# Side-chain changes in a minibinder against CSM1

The target was the monopolin complex subunit CSM1 from Saccharomycetaceae.

Target sequence: SNAENSEVIKDLYEYLCNVRVHKSYEDDSGLWFDISQGTHSGGSSDDYSIMDYKLGFVKGQAQVTEVIYAPVLKQRSTEELYSLQSKLPEYLFETLSFPLSSLNQFYNKIAKSLNK

Starting minibinder sequence: GESRVEKRFNARMLLRLLLAASEAGLDDDEEIVEKYRERSREAREELREAIRRARSPEELREILREAGRRYSEIIREVIEELKREAARR

Co-folded model of the target and the binder:
């Protein structure tokens, strides 16, 4: 059906956008995901386009869920960071917190930035 | 334990659930995840067994594709149920 075809196309798009969810886990602070997104073009470090980050779902004020985005940058070479910085807005290189209602927009924004 | 393939699939579906919940305006991840875990219990057990019995990479790919369709339905149902509950309050 058209609905089933839409789901198949959507899944293929996610694959082509190179989103890799490695694992999820829960701890005392909340529910966390380890994510890598993007591709390493041509095998060269100068064209590096993979961002690693953690996404956390934690209790904020008044029991409202907050999302924590935390980029994983500590093992990146200077060249890799420079390549990513040329492609991504500066705020994606800092830890961010935002409400769950903003997650879909945020996720789509990263996907657009890394898969051009 | 849970195989590497199973862990990755489960994490992917769980994130997909939270993305769908975000789009639907839901704001309590614990409630969302708990309902999802209840509704997906049977599917999760069947997937684990199917992965264990898979005899080729092609068979594994088909198992995961079918599971993806089944989990997408479960996610839709969970989100719709929670939307109805929120509206009734």
């Amino acid at each position: 059906s058209n609905a089933e075809n839409s789901e198949v196309i959507k899944d293929l798009y996610e694959y082509l956008c190179n989103v890799r969810v490695h694992k999820s886990y829960e701890d005392d602070s909340g529910l966390w995901f380890d994510i890598s997104q993007g591709t390493h073009s041509g095998g060269s470090s100068d064209d590096y386009s993979i961002m690693d980050y953690k996404l956390g779902f934690v209790k904020g004020q008044a029991q409202v869920t907050e999302v924590i985005y935390a980029p994983v940058l500590k093992q990146r070479s200077t060249e890799e960071l420079y390549s990513l910085q040329s492609k991504l807005p500066e705020y994606l290189f800092e830890t961010l917190s935002f409400p769950l209602s903003s997650l879909n927009q945020f996720y789509n924004k990263i996907a657009k930035s890394l898969n051009k | 334990g849970e195989s590497r393939v199973e862990k990755r699939f489960n994490a992917r579906m769980l994130l997909r659930l939270l993305l769908a919940a975000s789009e639907a305006g839901l704001d309590d991840d614990e409630e969302i995840v708990e309902k999802y875990r209840e509704r997906s219990r049977e599917a999760r057990e069947e997937l684990r067994e199917a992965i264990r019995r898979a005899r080729s990479p092609e068979e594994l790919r088909e198992i995961l594709r079918e599971a993806g369709r089944r989990y997408s339905e479960i996610i839709r149902e969970v989100i719709e149920e929670l939307k109805r509950e929120a509206a009734r309050r």

All structures and effects described here were predicted by computation, and none was measured in a laboratory.

## Round 1: D29E

The mutation D29E, in the binder's second helix, made the modelled interaction far weaker. The aspartate had rested against target T65 and hydrogen-bonded to it through both backbone and side chain. The variant could not be placed reliably, which suggested that a longer acidic side chain fitted this site poorly. The starting design remained the parent.

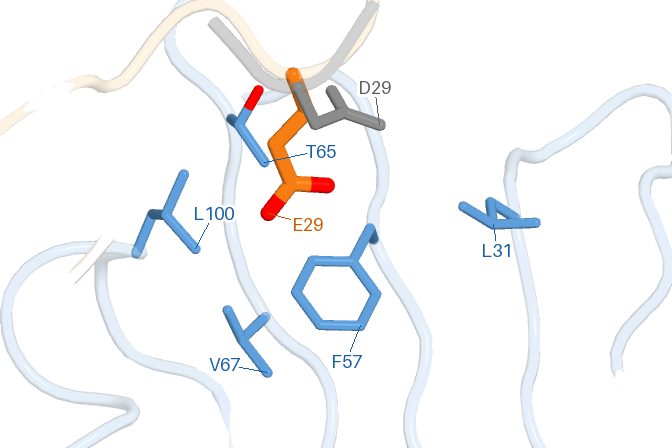
D29E overlaid on the parent's pose near target F57 and T65, with the old side chain gray, the new one orange and target residues blue. These views use one predicted model apiece and draw its polar contacts as dashes; some don't hold up in repeat predictions, and the text doesn't count them.

## Round 2: L26P and D27E

Two loop mutations, L26P and D27E, greatly weakened the modelled interaction. Binder L26 had only grazed target L100, whereas the backbone of binder D27 had hydrogen-bonded to target T65. No dependable binding arrangement emerged. Proline may have distorted the loop, but its effect could not be separated from that of the glutamate.

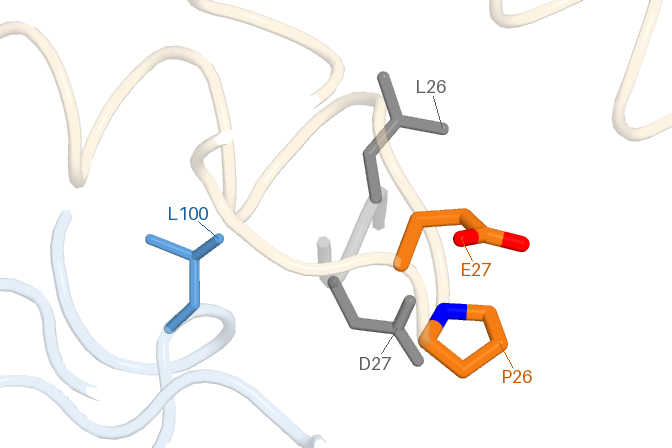
L26P and D27E overlaid on the parent's pose beside target L100.

## Round 3: R8K and L18E

With R8K and L18E in the first helix, the modelled interaction became much weaker. Binder L18 had lain against target F33 and F57. In the variant the binder sat differently, with its E18 meeting target Y91 and forming a salt bridge to K109. Binder position 8 made only glancing contact in either pose. The cost of burying a charge against aromatic rings probably drove the move.

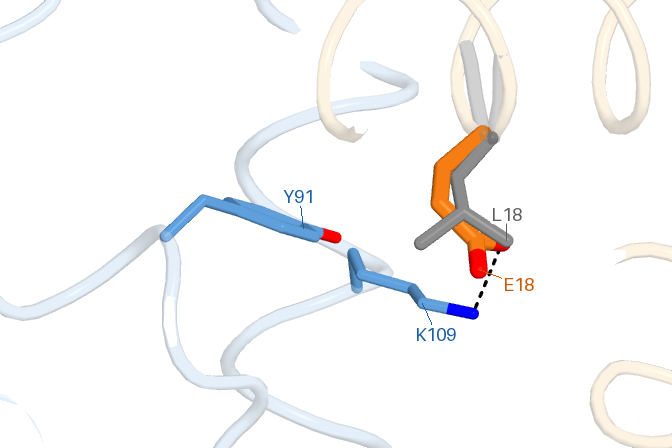
L18E near target Y91 and K109, with the parent overlaid on the variant's pose.

## Round 4: L18F and V33I

Pairing L18F with the second-helix mutation V33I also left the modelled interaction far weaker, and no credible pose was found. Phenylalanine kept position 18 hydrophobic but may have been too bulky beside target F33 and F57. Binder V33 had scarcely reached target L31, although a contribution from its replacement could not be excluded.

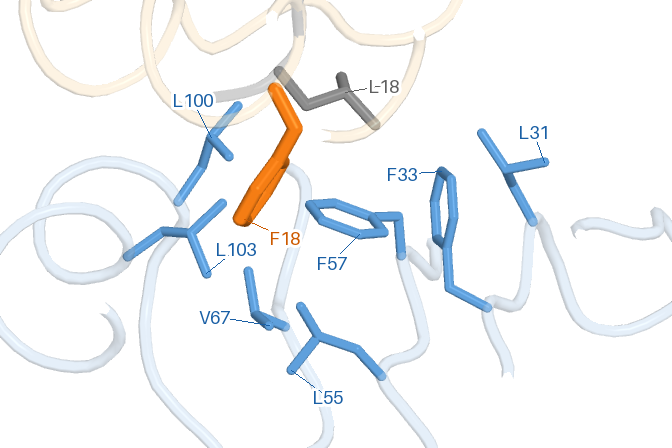
L18F overlaid on the parent's pose among target F33, L55, F57 and L103.

## Round 5: R12Q and D29L

The modelled interaction grew stronger with R12Q and D29L, and this variant became the parent. In the first helix, glutamine exchanged the arginine's salt bridge to target E14 for contact with target C17 and V21 and hydrogen bonds to the backbone of V19 and V21. Binder L29 kept a backbone hydrogen bond to target T65 and also reached F57. Leucine resembles aspartate in shape but is nonpolar, which plausibly suited that aromatic neighbor. Either mutation, or both, could have supplied the gain.

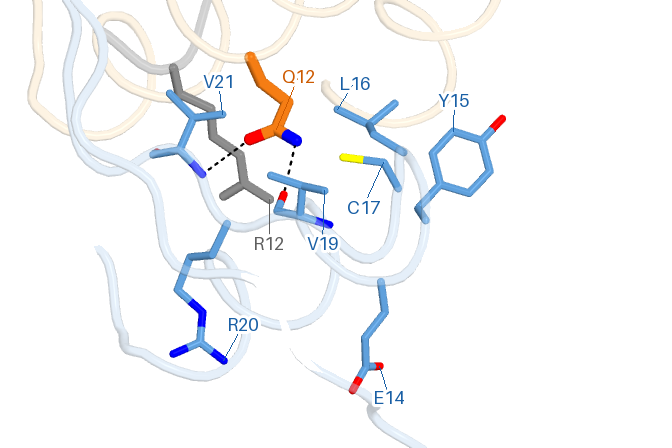
R12Q beside target E14, C17, V19 and V21.

## Round 6: R4P

R4P, near the start of the first helix, left the modelled interaction essentially unchanged. The arginine had merely brushed target I9, and the proline made no lasting contact. Proline is often tolerated in a helix's opening turn, which may explain the indifference. The parent was retained.

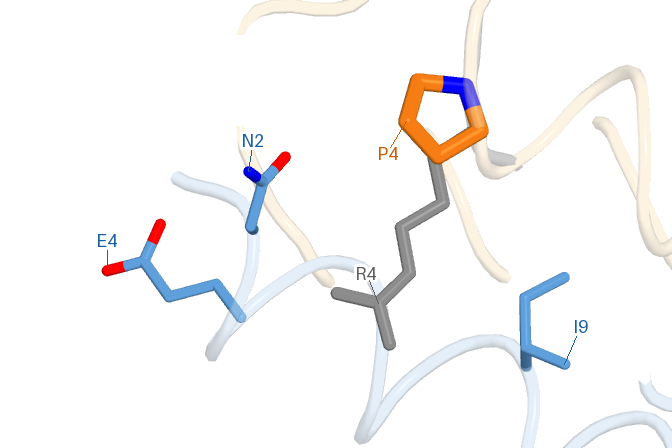
R4P near target N2, E4 and I9.

## Round 7: R8E and E23A

Together, the first-helix mutations R8E and E23A strengthened the modelled interaction, and both were carried forward. Binder R8 had placed a positive charge near target R20. Glutamate formed a salt bridge there instead, while still touching target I9. Binder position 23 contacted target N104 before and after. Replacing repulsion with attraction seemed the likelier explanation, though neither mutation was tested alone.

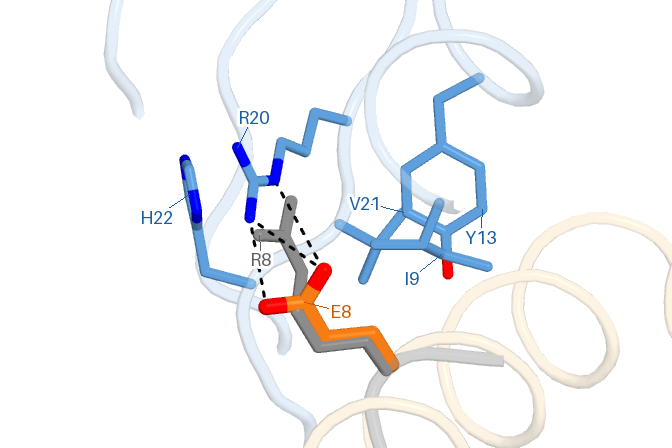
R8E among target I9, Y13 and R20.

## Round 8: L15F

L15F, midway along the first helix, gave a stronger modelled interaction and a new parent. Leucine had touched target V21, F33 and I35. Phenylalanine preserved those contacts and extended to L55 and Y107, apparently filling a hydrophobic pocket more completely. Binder Q12 and S22 also picked up hydrogen bonds to the backbone of target V19 and S101, respectively.

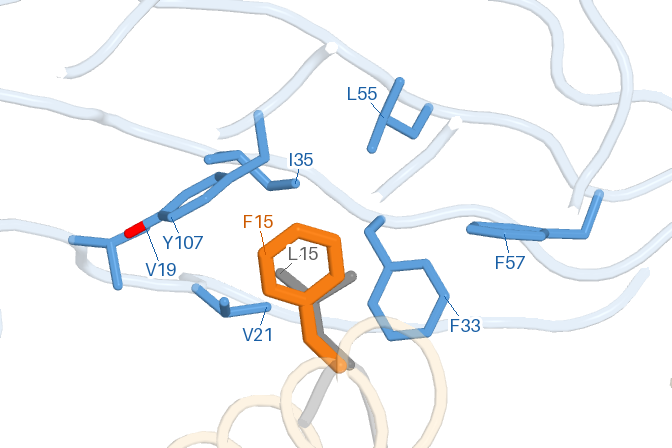
L15F among target V21, F33, I35, L55 and Y107.

## Round 9: F9V and S22L

The modelled interaction weakened sharply when F9V and S22L entered the first helix. Binder S22 had hydrogen-bonded to the backbone of target L100, S101, L103 and N104. Leucine, lacking a hydroxyl, offered only nonpolar contact with L100 and L103. Valine gave up the contact between binder F9 and target Y13, and binder F15 parted from target Y107. Both mutations could have contributed.

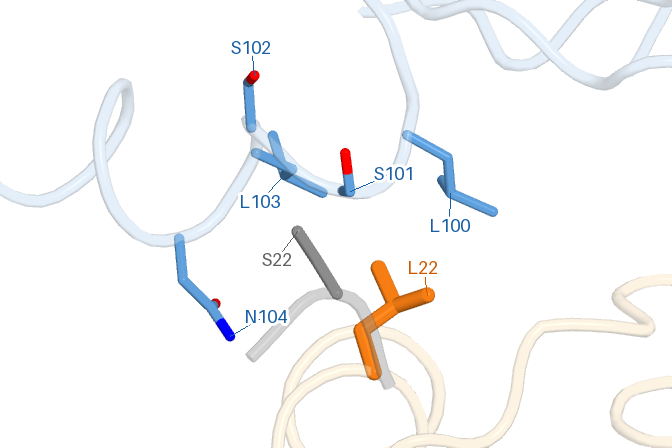
S22L beside target residues L100 through N104.

## Round 10: E8A and L64W

Combining E8A with the third-helix mutation L64W produced a weaker modelled interaction. Alanine removed the salt bridge to target R20. Tryptophan met target L12 and L16 in place of I9, while binder L60 and R61 lost touch with target N5 and V8. The missing charge, the added bulk or both may have been responsible.

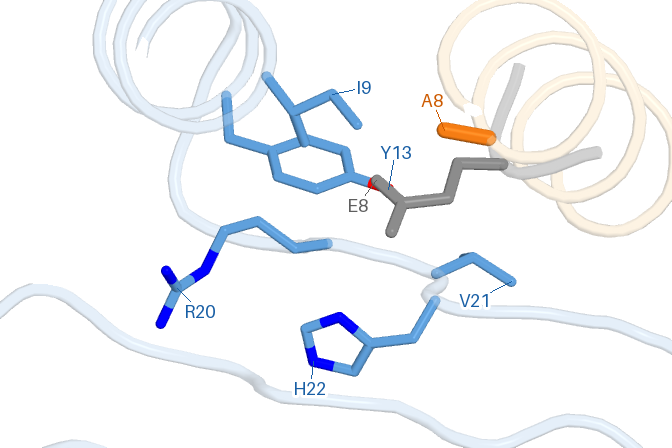
E8A near target I9, Y13, R20 and V21.

## Round 11: L19V

On its own, L19V in the first helix weakened the modelled interaction. Leucine had nestled against target L103 and Y107, which the shorter valine hardly reached. Binder S22 also lost its hydrogen bond to the backbone of target S101. The site appeared to require reach as well as hydrophobicity.

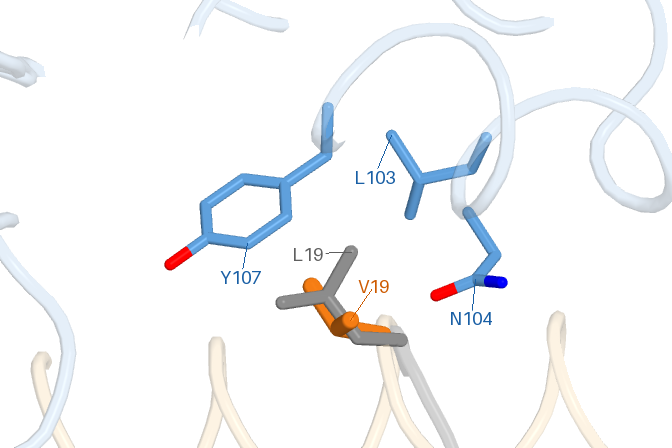
L19V facing target L103, N104 and Y107.

## Round 12: E8H and L14Y

A far weaker modelled interaction followed the first-helix mutations E8H and L14Y. Histidine hydrogen-bonded to target Y13 and the backbone of H22 but forfeited the salt bridge to R20. Tyrosine lay against target L31 and F33 as leucine had, perhaps less comfortably given its size and hydroxyl. Whichever mutation was at fault, the new hydrogen bonds did not compensate.

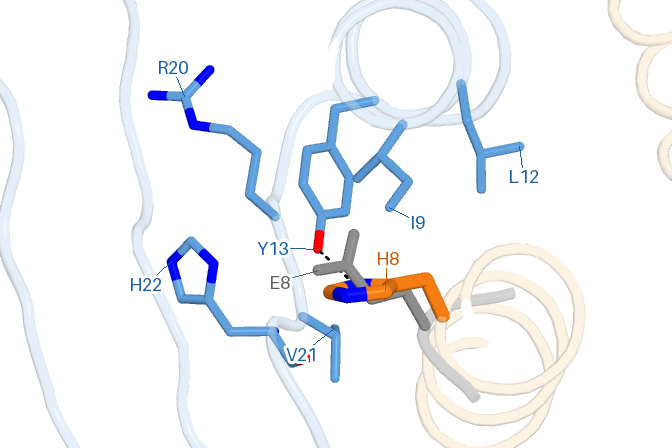
E8H among target I9, Y13, R20 and H22.

## Round 13: V5I and S22L

V5I and S22L, toward opposite ends of the first helix, made the modelled interaction much weaker. Isoleucine kept the valine's contact with target N5 but not with I9. Leucine again erased the serine's hydrogen bonds to the target backbone, and binder F15 again lost target Y107. This recurrence with a different partner mutation pointed toward S22L without isolating it.

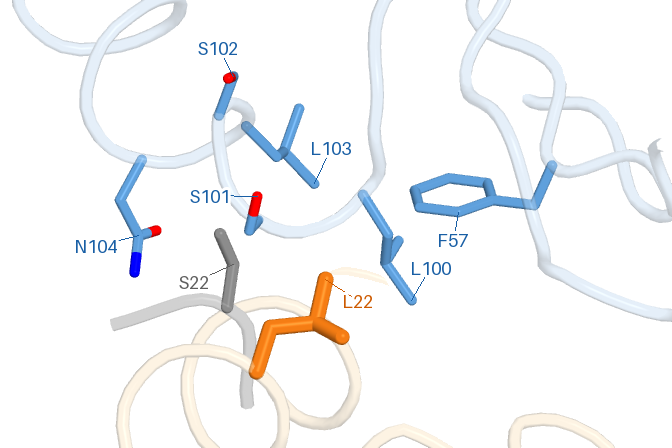
S22L near target F57, L100, L103 and N104.

## Round 14: Q12V

The modelled interaction held about steady with Q12V, and the parent kept its glutamine. Valine still touched target V21 but lost contact with Y13 and the hydrogen bonds to the V19 and V21 backbone. Those bonds thus seemed dispensable, and the gain in round 5 may have owed more to D29L or to removing the arginine.

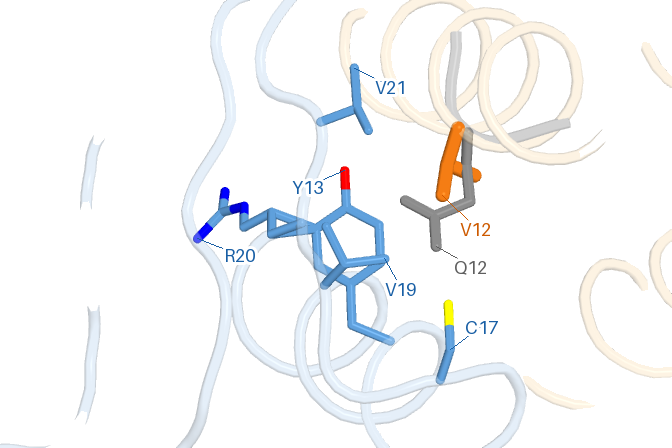
Q12V beside target Y13, V19 and V21.

## Round 15: S22Y

S22Y alone was enough to make the modelled interaction far weaker. Tyrosine leaned on target F57 and L100 but reproduced none of the serine's hydrogen bonds, and binder F15 once more separated from target Y107. A hydroxyl at the end of a large ring apparently could not substitute for one held close to the helix.

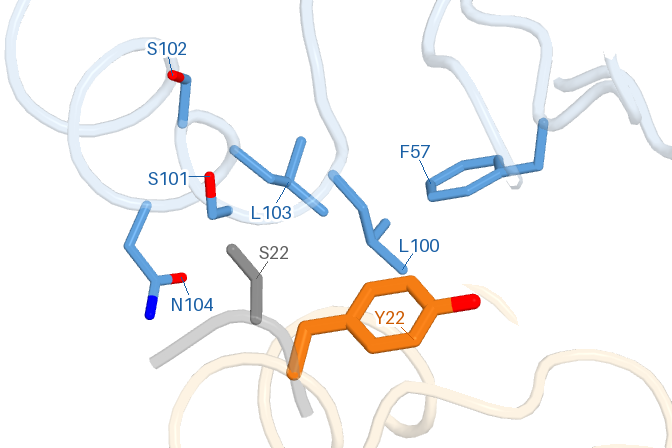
S22Y among target F57 and residues L100 through N104.

## Round 16: A11T and D27Q

With A11T in the first helix and D27Q in the loop, the modelled interaction became much weaker. Threonine retained the alanine's contacts with target V21, K23 and S24 and added F33. Binder D27 had only skimmed the target in this parent, whereas glutamine touched target V64 and made backbone hydrogen bonds to T65. Elsewhere, binder E30 lost its salt bridge to target K59, and binder Q12 its bond to target V19. Crowding at position 11 was possible, but the contacts did not clearly explain so large a decline.

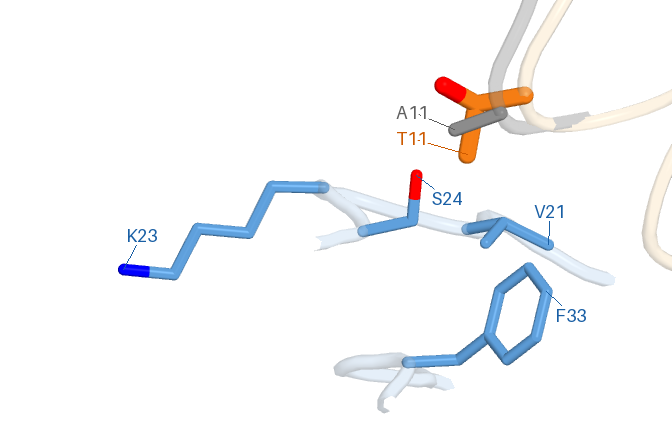
A11T against target V21, K23, S24 and F33.

## The resulting design and the target's preferences

The best design was the parent established in round 8. It carried R8E, R12Q, L15F, E23A and D29L, and its modelled interaction was far stronger than at the start, with a confidently predicted interface.

Final sequence: GESRVEKEFNAQMLFRLLLAASAAGLDDLEEIVEKYRERSREAREELREAIRRARSPEELREILREAGRRYSEIIREVIEELKREAARR

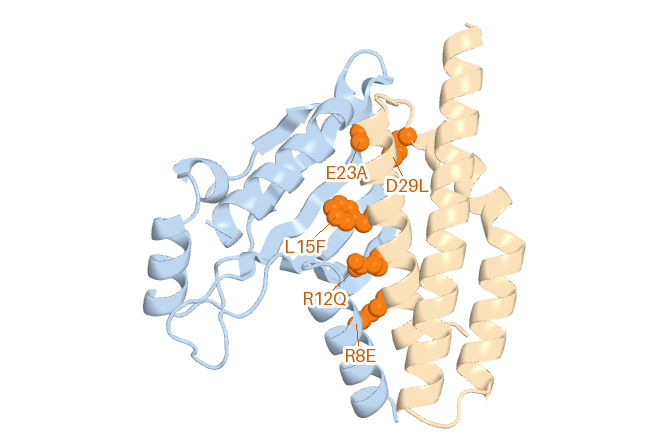
The final complex, with the target pale blue, the binder pale orange and side chains that differ from the start as orange spheres.

The predictions favored a first helix that presented a closely fitted hydrophobic face to CSM1. Binder position 15 did better with phenylalanine, reaching target L55 and Y107, and position 19 with leucine, against target L103 and Y107. Binder A11, L14 and L18 completed this face. Variants with bulkier residues there, or a charge at 18, fared poorly, although each carried a second mutation.

Around that face, the predictions favored a small hydrogen-bonding serine at binder position 22, against the target backbone from L100 to N104. Paired mutations gave more tentative support to glutamate at 8, opposite target R20, and leucine at 29, beside target F57. Position 4 tolerated proline, and position 12 accepted glutamine or valine. The clearest changes to avoid were a large residue at 22, a shortening to valine at 19 and glutamate at 29, with caution also warranted in the loop at 26 and 27.